The target is a four helix bundle protein from the Bacteroidota/Chlorobiota group.

Target sequence: MLHNFKNLTVWQKARALAVEVYKHSADFPSEERFGLAAQMRKAAVSIPSNIAEGCGRDTDKALIYFLDIGIGSSCELETQVLLASDLDFLSTTHAYALQENIEEVRRMLIGFRKSLNSKKLNS

Starting minibinder: MIKRIKAYAYREDGSSKEFSFEAEEDEVEEEVEKRARELGKFQSVFFWDLDSENPEDVYVIEL

The predicted pose of the binder on its target:
């Protein structure tokens, strides 16, 4: 039951974050369609995708592995949001909101990983 | 020192309720438990200091 990914608040938030990334990158310059916008969207989709894939596995060790990939993707996405802000593709307001959402998701992923490690189970 | 805390109280199915508060550092853990119990029946709480720059500063309490 804990691994039904659709019930996980972190998955729900990561899904919503990916939608916001699509919305806020839609007005990037057209030359960025296959550049920064595409990179941001790939990283954003990777977060909920890896949560779900980890939940589809048989063991907590496998789940932790995919959570770590998701954590890494959140760092990649934050870097790209900062770059987009530096280039004036994102307003200061939108960049800040995305950064807060990314940080919250990352913290929740880390907490989830810690709760799996602290169980001291034969799994 | 006063800490600004974000918390998520989790049910067994992975759903959660969020809350936040400010408290003295040595009172944070007690306040987290108190507020989580007031919100309902939860299995655990994740919480962190909103002003911490270390992403690994996430704490878990079993209820």
């Amino acid at each position: 039951m804990l691994h039904n990914f659709k019930n996980l608040t972190v998955w729900q938030k990561a899904r919503a974050l990916a939608v916001e990334v699509y919305k806020h990158s839609a007005d990037f310059p057209s030359e960025e369609r296959f550049g920064l916008a595409a990179q941001m969207r790939k990283a954003a989709v990777s977060i909920p995708s890896n949560i779900a894939e980890g939940c589809g596995r048989d063991t907590d060790k496998a789940l932790i592995y995919f959570l770590d990939i998701g954590i890494g993707s959140s760092c990649e996405l934050e870097t790209q949001v900062l770059l987009a802000s530096d280039l004036d593709f994102l307003s200061t307001t939108h960049a800040y909101a995305l950064q807060e959402n990314i940080e919250e998701v990352r913290r929740m992923l880390i907490g989830f990983r810690k709760s799996l490690n602290s169980k001291k189970l034969n799994s | 020192m006063i800490k600004r805390i974000k918390a998520y109280a989790y049910r067994e199915d992975g759903s959660s309720k969020e809350f936040s508060f400010e408290a003295e550092e040595d009172e944070v853990e007690e306040e987290v438990e108190k507020r989580a119990r007031e919100l309902g029946k939860f299995q655990s709480v994740f919480f962190w200091d909103l002003d911490s720059e270390n992403p690994e500063d996430v704490y878990v309490i079993e209820l």

All structures and outcomes here are computed predictions, not experimental measurements.

The binder's Tyr8, on strand 1, lies against target Lys13, Glu104 and Met108 and hydrogen-bonds to Glu104. Is Tyr8→Phe a gain, a loss or neutral for predicted binding?

Neutral, so the starting design remains the incumbent, the best so far. Phenylalanine keeps the packing without the hydrogen bond, suggesting that the hydroxyl adds little.

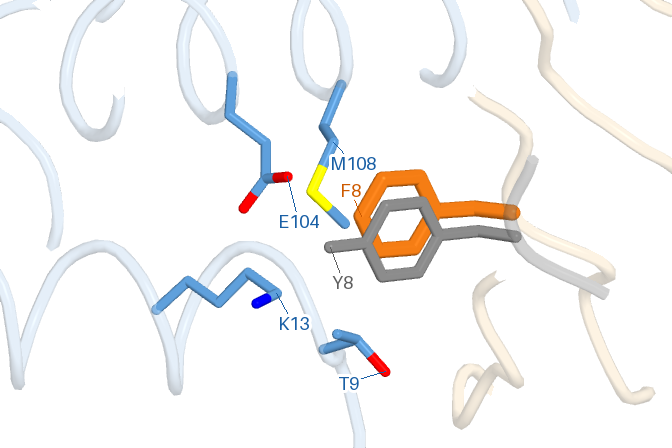
Tyr8→Phe, with the old side chain gray, the new one orange, and target Thr9, Lys13, Glu104 and Met108 blue. Here and below, any dashes link polar atoms that lie close in one sampled model; a bond that most other predictions lack is treated as absent in the text.

On the same strand, Lys6 forms a salt bridge with target Glu104. Would swapping the incumbent for the Lys6→Arg mutant improve predicted binding?

No, it is a lateral change, and lysine stays. Arginine makes the same bridge, so either positive side chain seems to serve.

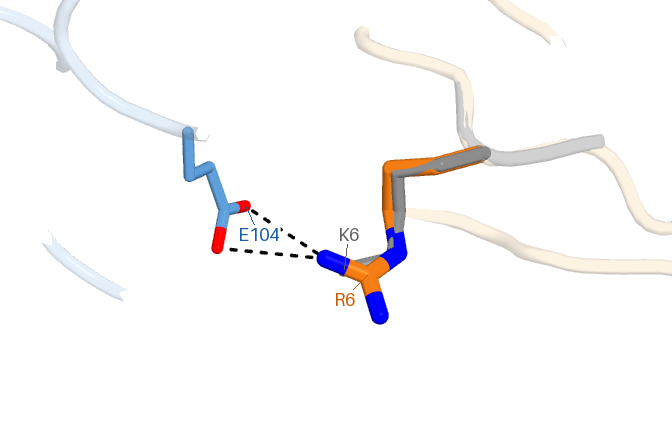
Lys6→Arg beside target Glu104.

Val60, on binder strand 4, rests against target Gly111. With Val60→Gln, would the modelled complex be more or less stable?

Less stable, and the mutation is dropped. No reliable bound arrangement emerges. Glycine leaves the helix backbone exposed to close approach, and a longer, polar side chain may fit poorly there.

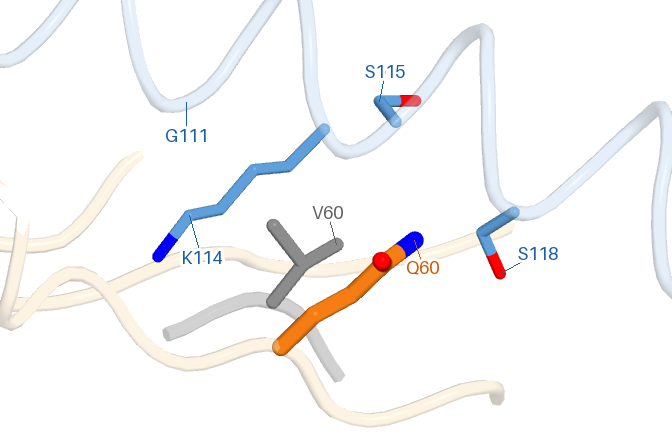
Val60→Gln with target Gly111, Lys114, Ser115 and Ser118.

Tyr8→Lys replaces the binder ring that meets target Lys13, Glu104 and Met108. Is this mutant predicted to bind more poorly than the incumbent?

Yes, and it is discarded. Its placement on the target is uncertain. Lysine could in principle pair with Glu104, but it probably covers Met108 less well than a ring and may repel Lys13.

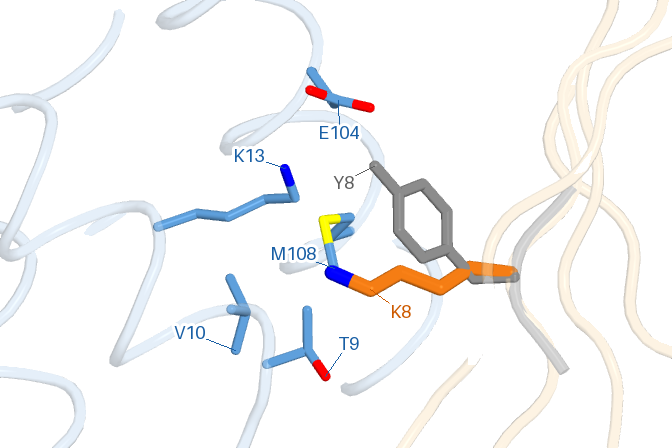
Tyr8→Lys laid onto the earlier design's pose, with target Thr9, Val10, Lys13, Glu104 and Met108.

Phe46, on binder strand 3, contacts target Gly111, Phe112 and Ser115, while loop residue Asp57 hydrogen-bonds through its backbone to target Arg107. Does Phe46→Ser/Asp57→Tyr count as a predicted gain, a loss or neutral?

Neutral, and neither mutation is kept. Ser46 has no lasting contact, and Tyr57 only grazes Arg107. The Phe46 ring may matter less than its contacts suggest, though the mutations could offset each other.

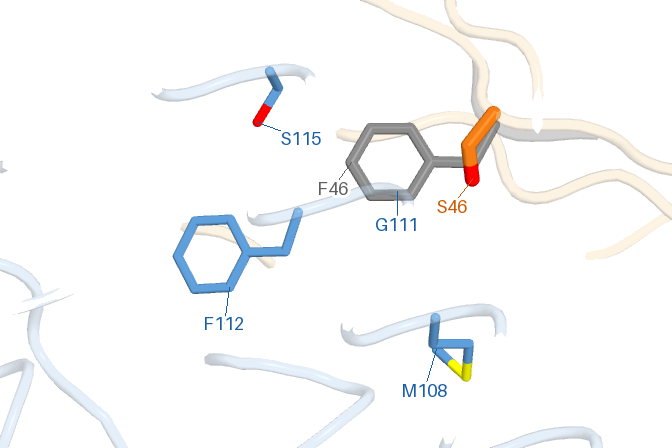
Phe46→Ser with target Met108, Gly111, Phe112 and Ser115.

Pro55, in a binder loop, just brushes target Arg106, Arg107 and Ile110. Would Pro55→Gln improve on the incumbent's computed binding?

No, it is a sideways step, and proline stays. Glutamine lies along Arg106 and hydrogen-bonds to it, perhaps only repaying the cost of displaced water and a more flexible loop.

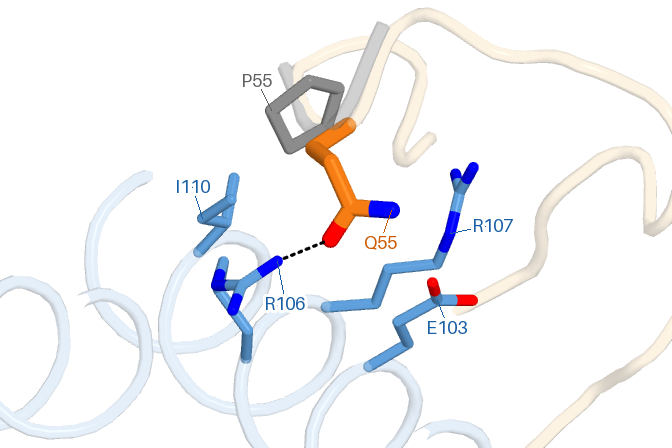
Pro55→Gln with target Glu103, Arg106, Arg107 and Ile110.

Glu18, on binder strand 2, forms a salt bridge with target Lys13 but sits near the like charge of target Glu104. Would Glu18→Asp make the predicted complex more or less stable?

About equally stable, so Glu18 remains. The shorter aspartate makes no consistent contact, and the lost attraction and relieved repulsion may cancel.

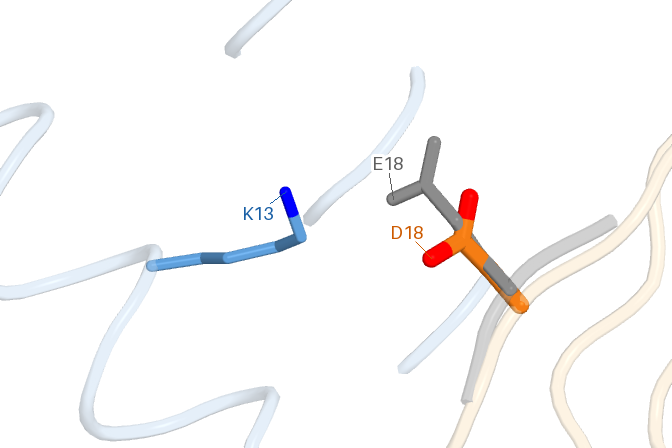
Glu18→Asp beside target Lys13.

Ser16, on binder strand 2, hydrogen-bonds to target Thr9 through both backbone and side chain, and Phe46 covers target Gly111, Phe112 and Ser115. Is Ser16→Ala/Phe46→Gln expected to be a poorer binder than the incumbent?

No, it is predicted to bind better and becomes the incumbent. Ala16 keeps the backbone bond and nestles against Thr9, Gln46 meets target Met108, and binder Asp13 now touches target Asn7. Alanine may suit threonine's methyl group, and glutamine may fit the helix more easily than a rigid ring, but neither mutation can be credited alone.

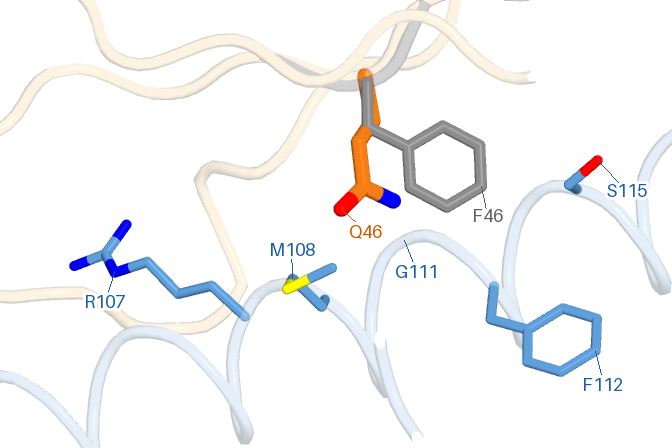
Phe46→Gln with target Arg107, Met108, Gly111, Phe112 and Ser115.

Binder Tyr8 now hydrogen-bonds to target Lys13 and Glu104 while lying against them and Met108. In this setting, is Tyr8→Phe a gain, a loss or neutral for modelled binding?

A gain, and it is carried forward. Phe8 keeps the packing, binder Glu18 regains its salt bridge with Lys13, and Gln46 leaves Met108. Removing the hydroxyl may free Lys13 for a charged partner. The same mutation was neutral earlier, so its value appears to depend on its surroundings.

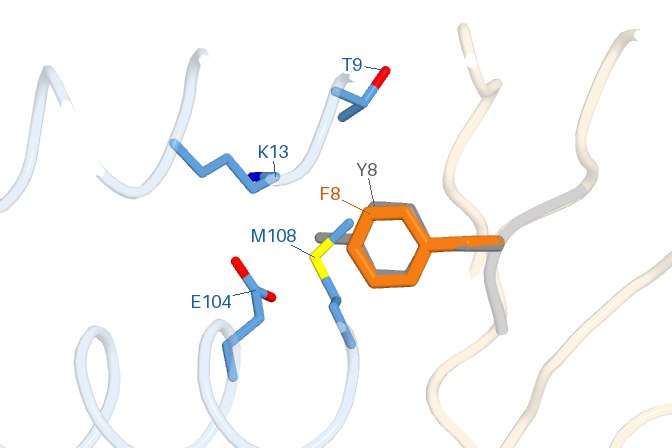
Tyr8→Phe with target Thr9, Lys13, Glu104 and Met108.

Binder Lys6 still pairs with target Glu104. Would adding Lys6→Arg to the new incumbent improve predicted affinity?

No, it is again a lateral change and is not kept. Arginine holds the bridge but also approaches the positive target Lys13, apparently with no net benefit.

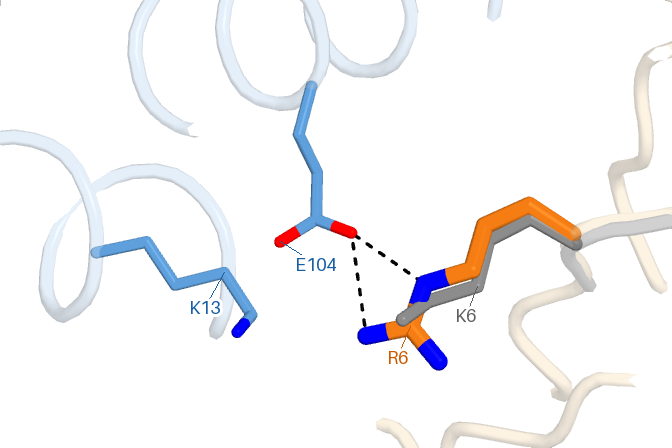
Lys6→Arg with target Lys13 and Glu104.

Trp48, on binder strand 3, spans target Glu104, Arg107 and Met108. If Trp48→Tyr went in, would the computed complex be more or less stable?

About as stable, and tryptophan stays. Tyrosine reaches only Arg107, but binder Gln46 gains a hydrogen bond to that residue's backbone, which may compensate for the smaller ring.

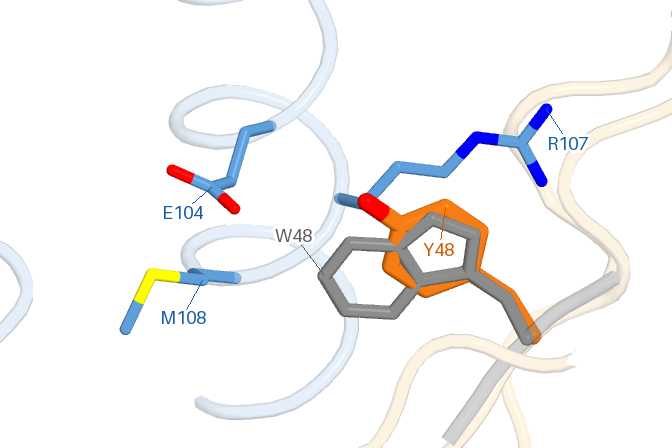
Trp48→Tyr with target Glu104, Arg107 and Met108.

Glu62, on binder strand 4, scarcely reaches target Ser118. Does the charge reversal Glu62→Arg give a poorer predicted binder?

No, an equivalent one, and the incumbent stands. Arginine finds no regular partner, suggesting that this position lies outside the working interface.

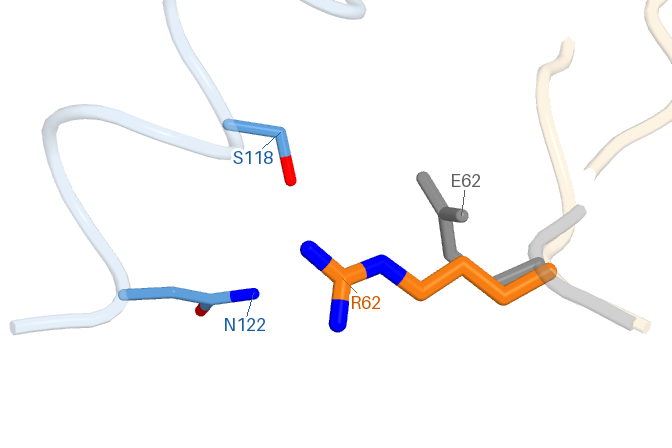
Glu62→Arg with target Ser118 and Asn122.

Glu62→Asp instead keeps the charge and shortens the binder side chain that skims target Ser118. Is the prediction a gain, a loss or neutral?

Neutral, so Glu62 stays. Aspartate also makes no sustained contact, consistent with neither length nor charge mattering much here.

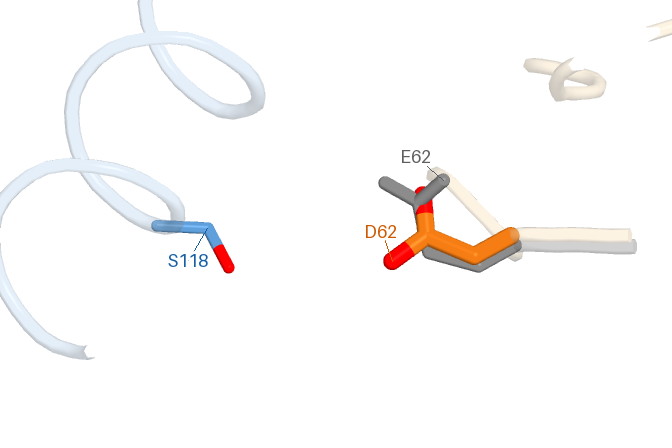
Glu62→Asp beside target Ser118.

Binder Val60 still sits against target Gly111. Would trading the incumbent for the Val60→Ala mutant improve expected binding?

Yes, it is a predicted improvement and the new incumbent. Ala60 itself has no persistent contact, but binder Gln46 now settles against Gly111 and hydrogen-bonds to its backbone, while Pro55 replaces Val58 against target Ile110. A smaller residue may let its neighbours seat better on the helix, which also fits the setback with glutamine at position 60.

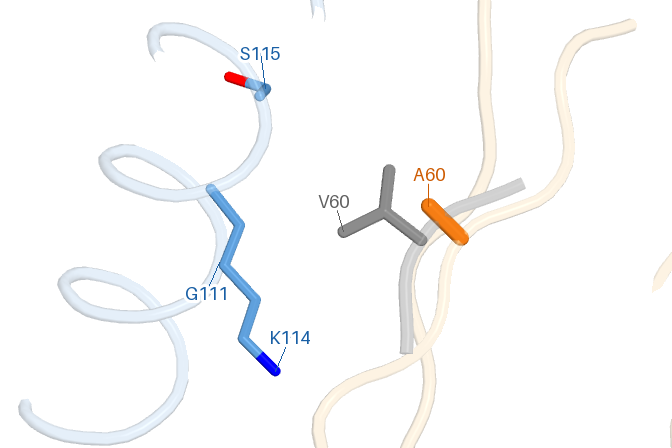
Val60→Ala with target Gly111, Lys114 and Ser115.

With binder Pro55 now resting on target Ile110, would Pro55→Gln leave the modelled complex more or less stable?

About equally stable, and proline is retained. Glutamine again contacts and hydrogen-bonds to target Arg106, while binder Val58 returns to Ile110. The loop seems to have comparable ways of meeting this helix.

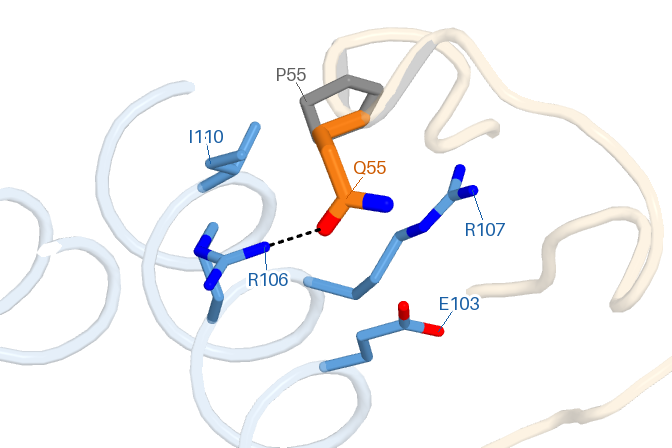
Pro55→Gln with target Glu103, Arg106, Arg107 and Ile110.

Binder Phe8 lies against target Lys13, Glu104 and Met108, and Gln46 touches target Gly111 and bonds to its backbone. Is Phe8→Tyr/Gln46→Phe, which restores both starting residues, predicted to be a poorer binder than the incumbent?

Yes, far poorer, and it is rejected. No dependable bound structure emerges, so contacts cannot explain the drop or divide the blame. Phenylalanine cannot make glutamine's hydrogen bond, and the tyrosine hydroxyl may compete for Lys13. Both residues were tolerated beside Ser16 and Val60, which again points to context.

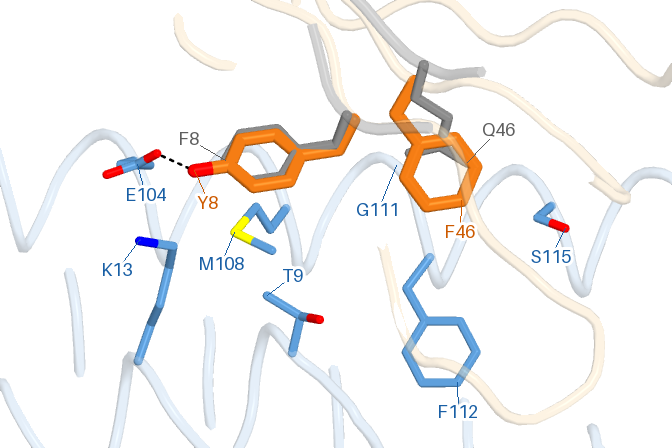
Phe8→Tyr/Gln46→Phe with target Thr9, Lys13, Glu104, Met108, Gly111, Phe112 and Ser115.

The best design overall carries Tyr8→Phe/Ser16→Ala/Phe46→Gln/Val60→Ala. It is predicted to bind far better than the start, with a confidently modelled interface.

Final sequence: MIKRIKAFAYREDGSAKEFSFEAEEDEVEEEVEKRARELGKFQSVQFWDLDSENPEDVYAIEL

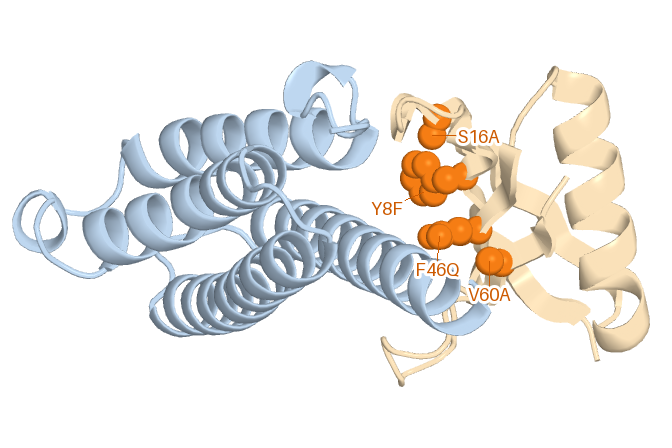
The whole final complex, with the target pale blue, the binder pale orange and the side chains that differ from the start as orange spheres.

The predictions favor a binder that joins backbone hydrogen bonds to aromatic packing. Binder residues 14 to 16 run alongside target Asn7 and Thr9, and the loop backbone between residues 52 and 58 holds target Arg107 and Lys114. Rings at binder positions 8 and 48 cover the patch formed by target Lys13, Glu104, Arg107 and Met108, with phenylalanine preferred at 8 once Ala16 and Gln46 are present, and tryptophan or tyrosine acceptable at 48. Around them, lysine or arginine at binder position 6 pairs with target Glu104, Glu18 with target Lys13, and Glu56 with target Arg113.

Opposite target Gly111, the predictions favor a small alanine at binder position 60, with glutamine at 46 reaching the helix backbone. The substitutions tried at 18, 55 and 62 make little difference. The choices to avoid, on these predictions, are lysine at 8, glutamine at 60, and the pairing of Tyr8 with Phe46 once positions 16 and 60 are alanine.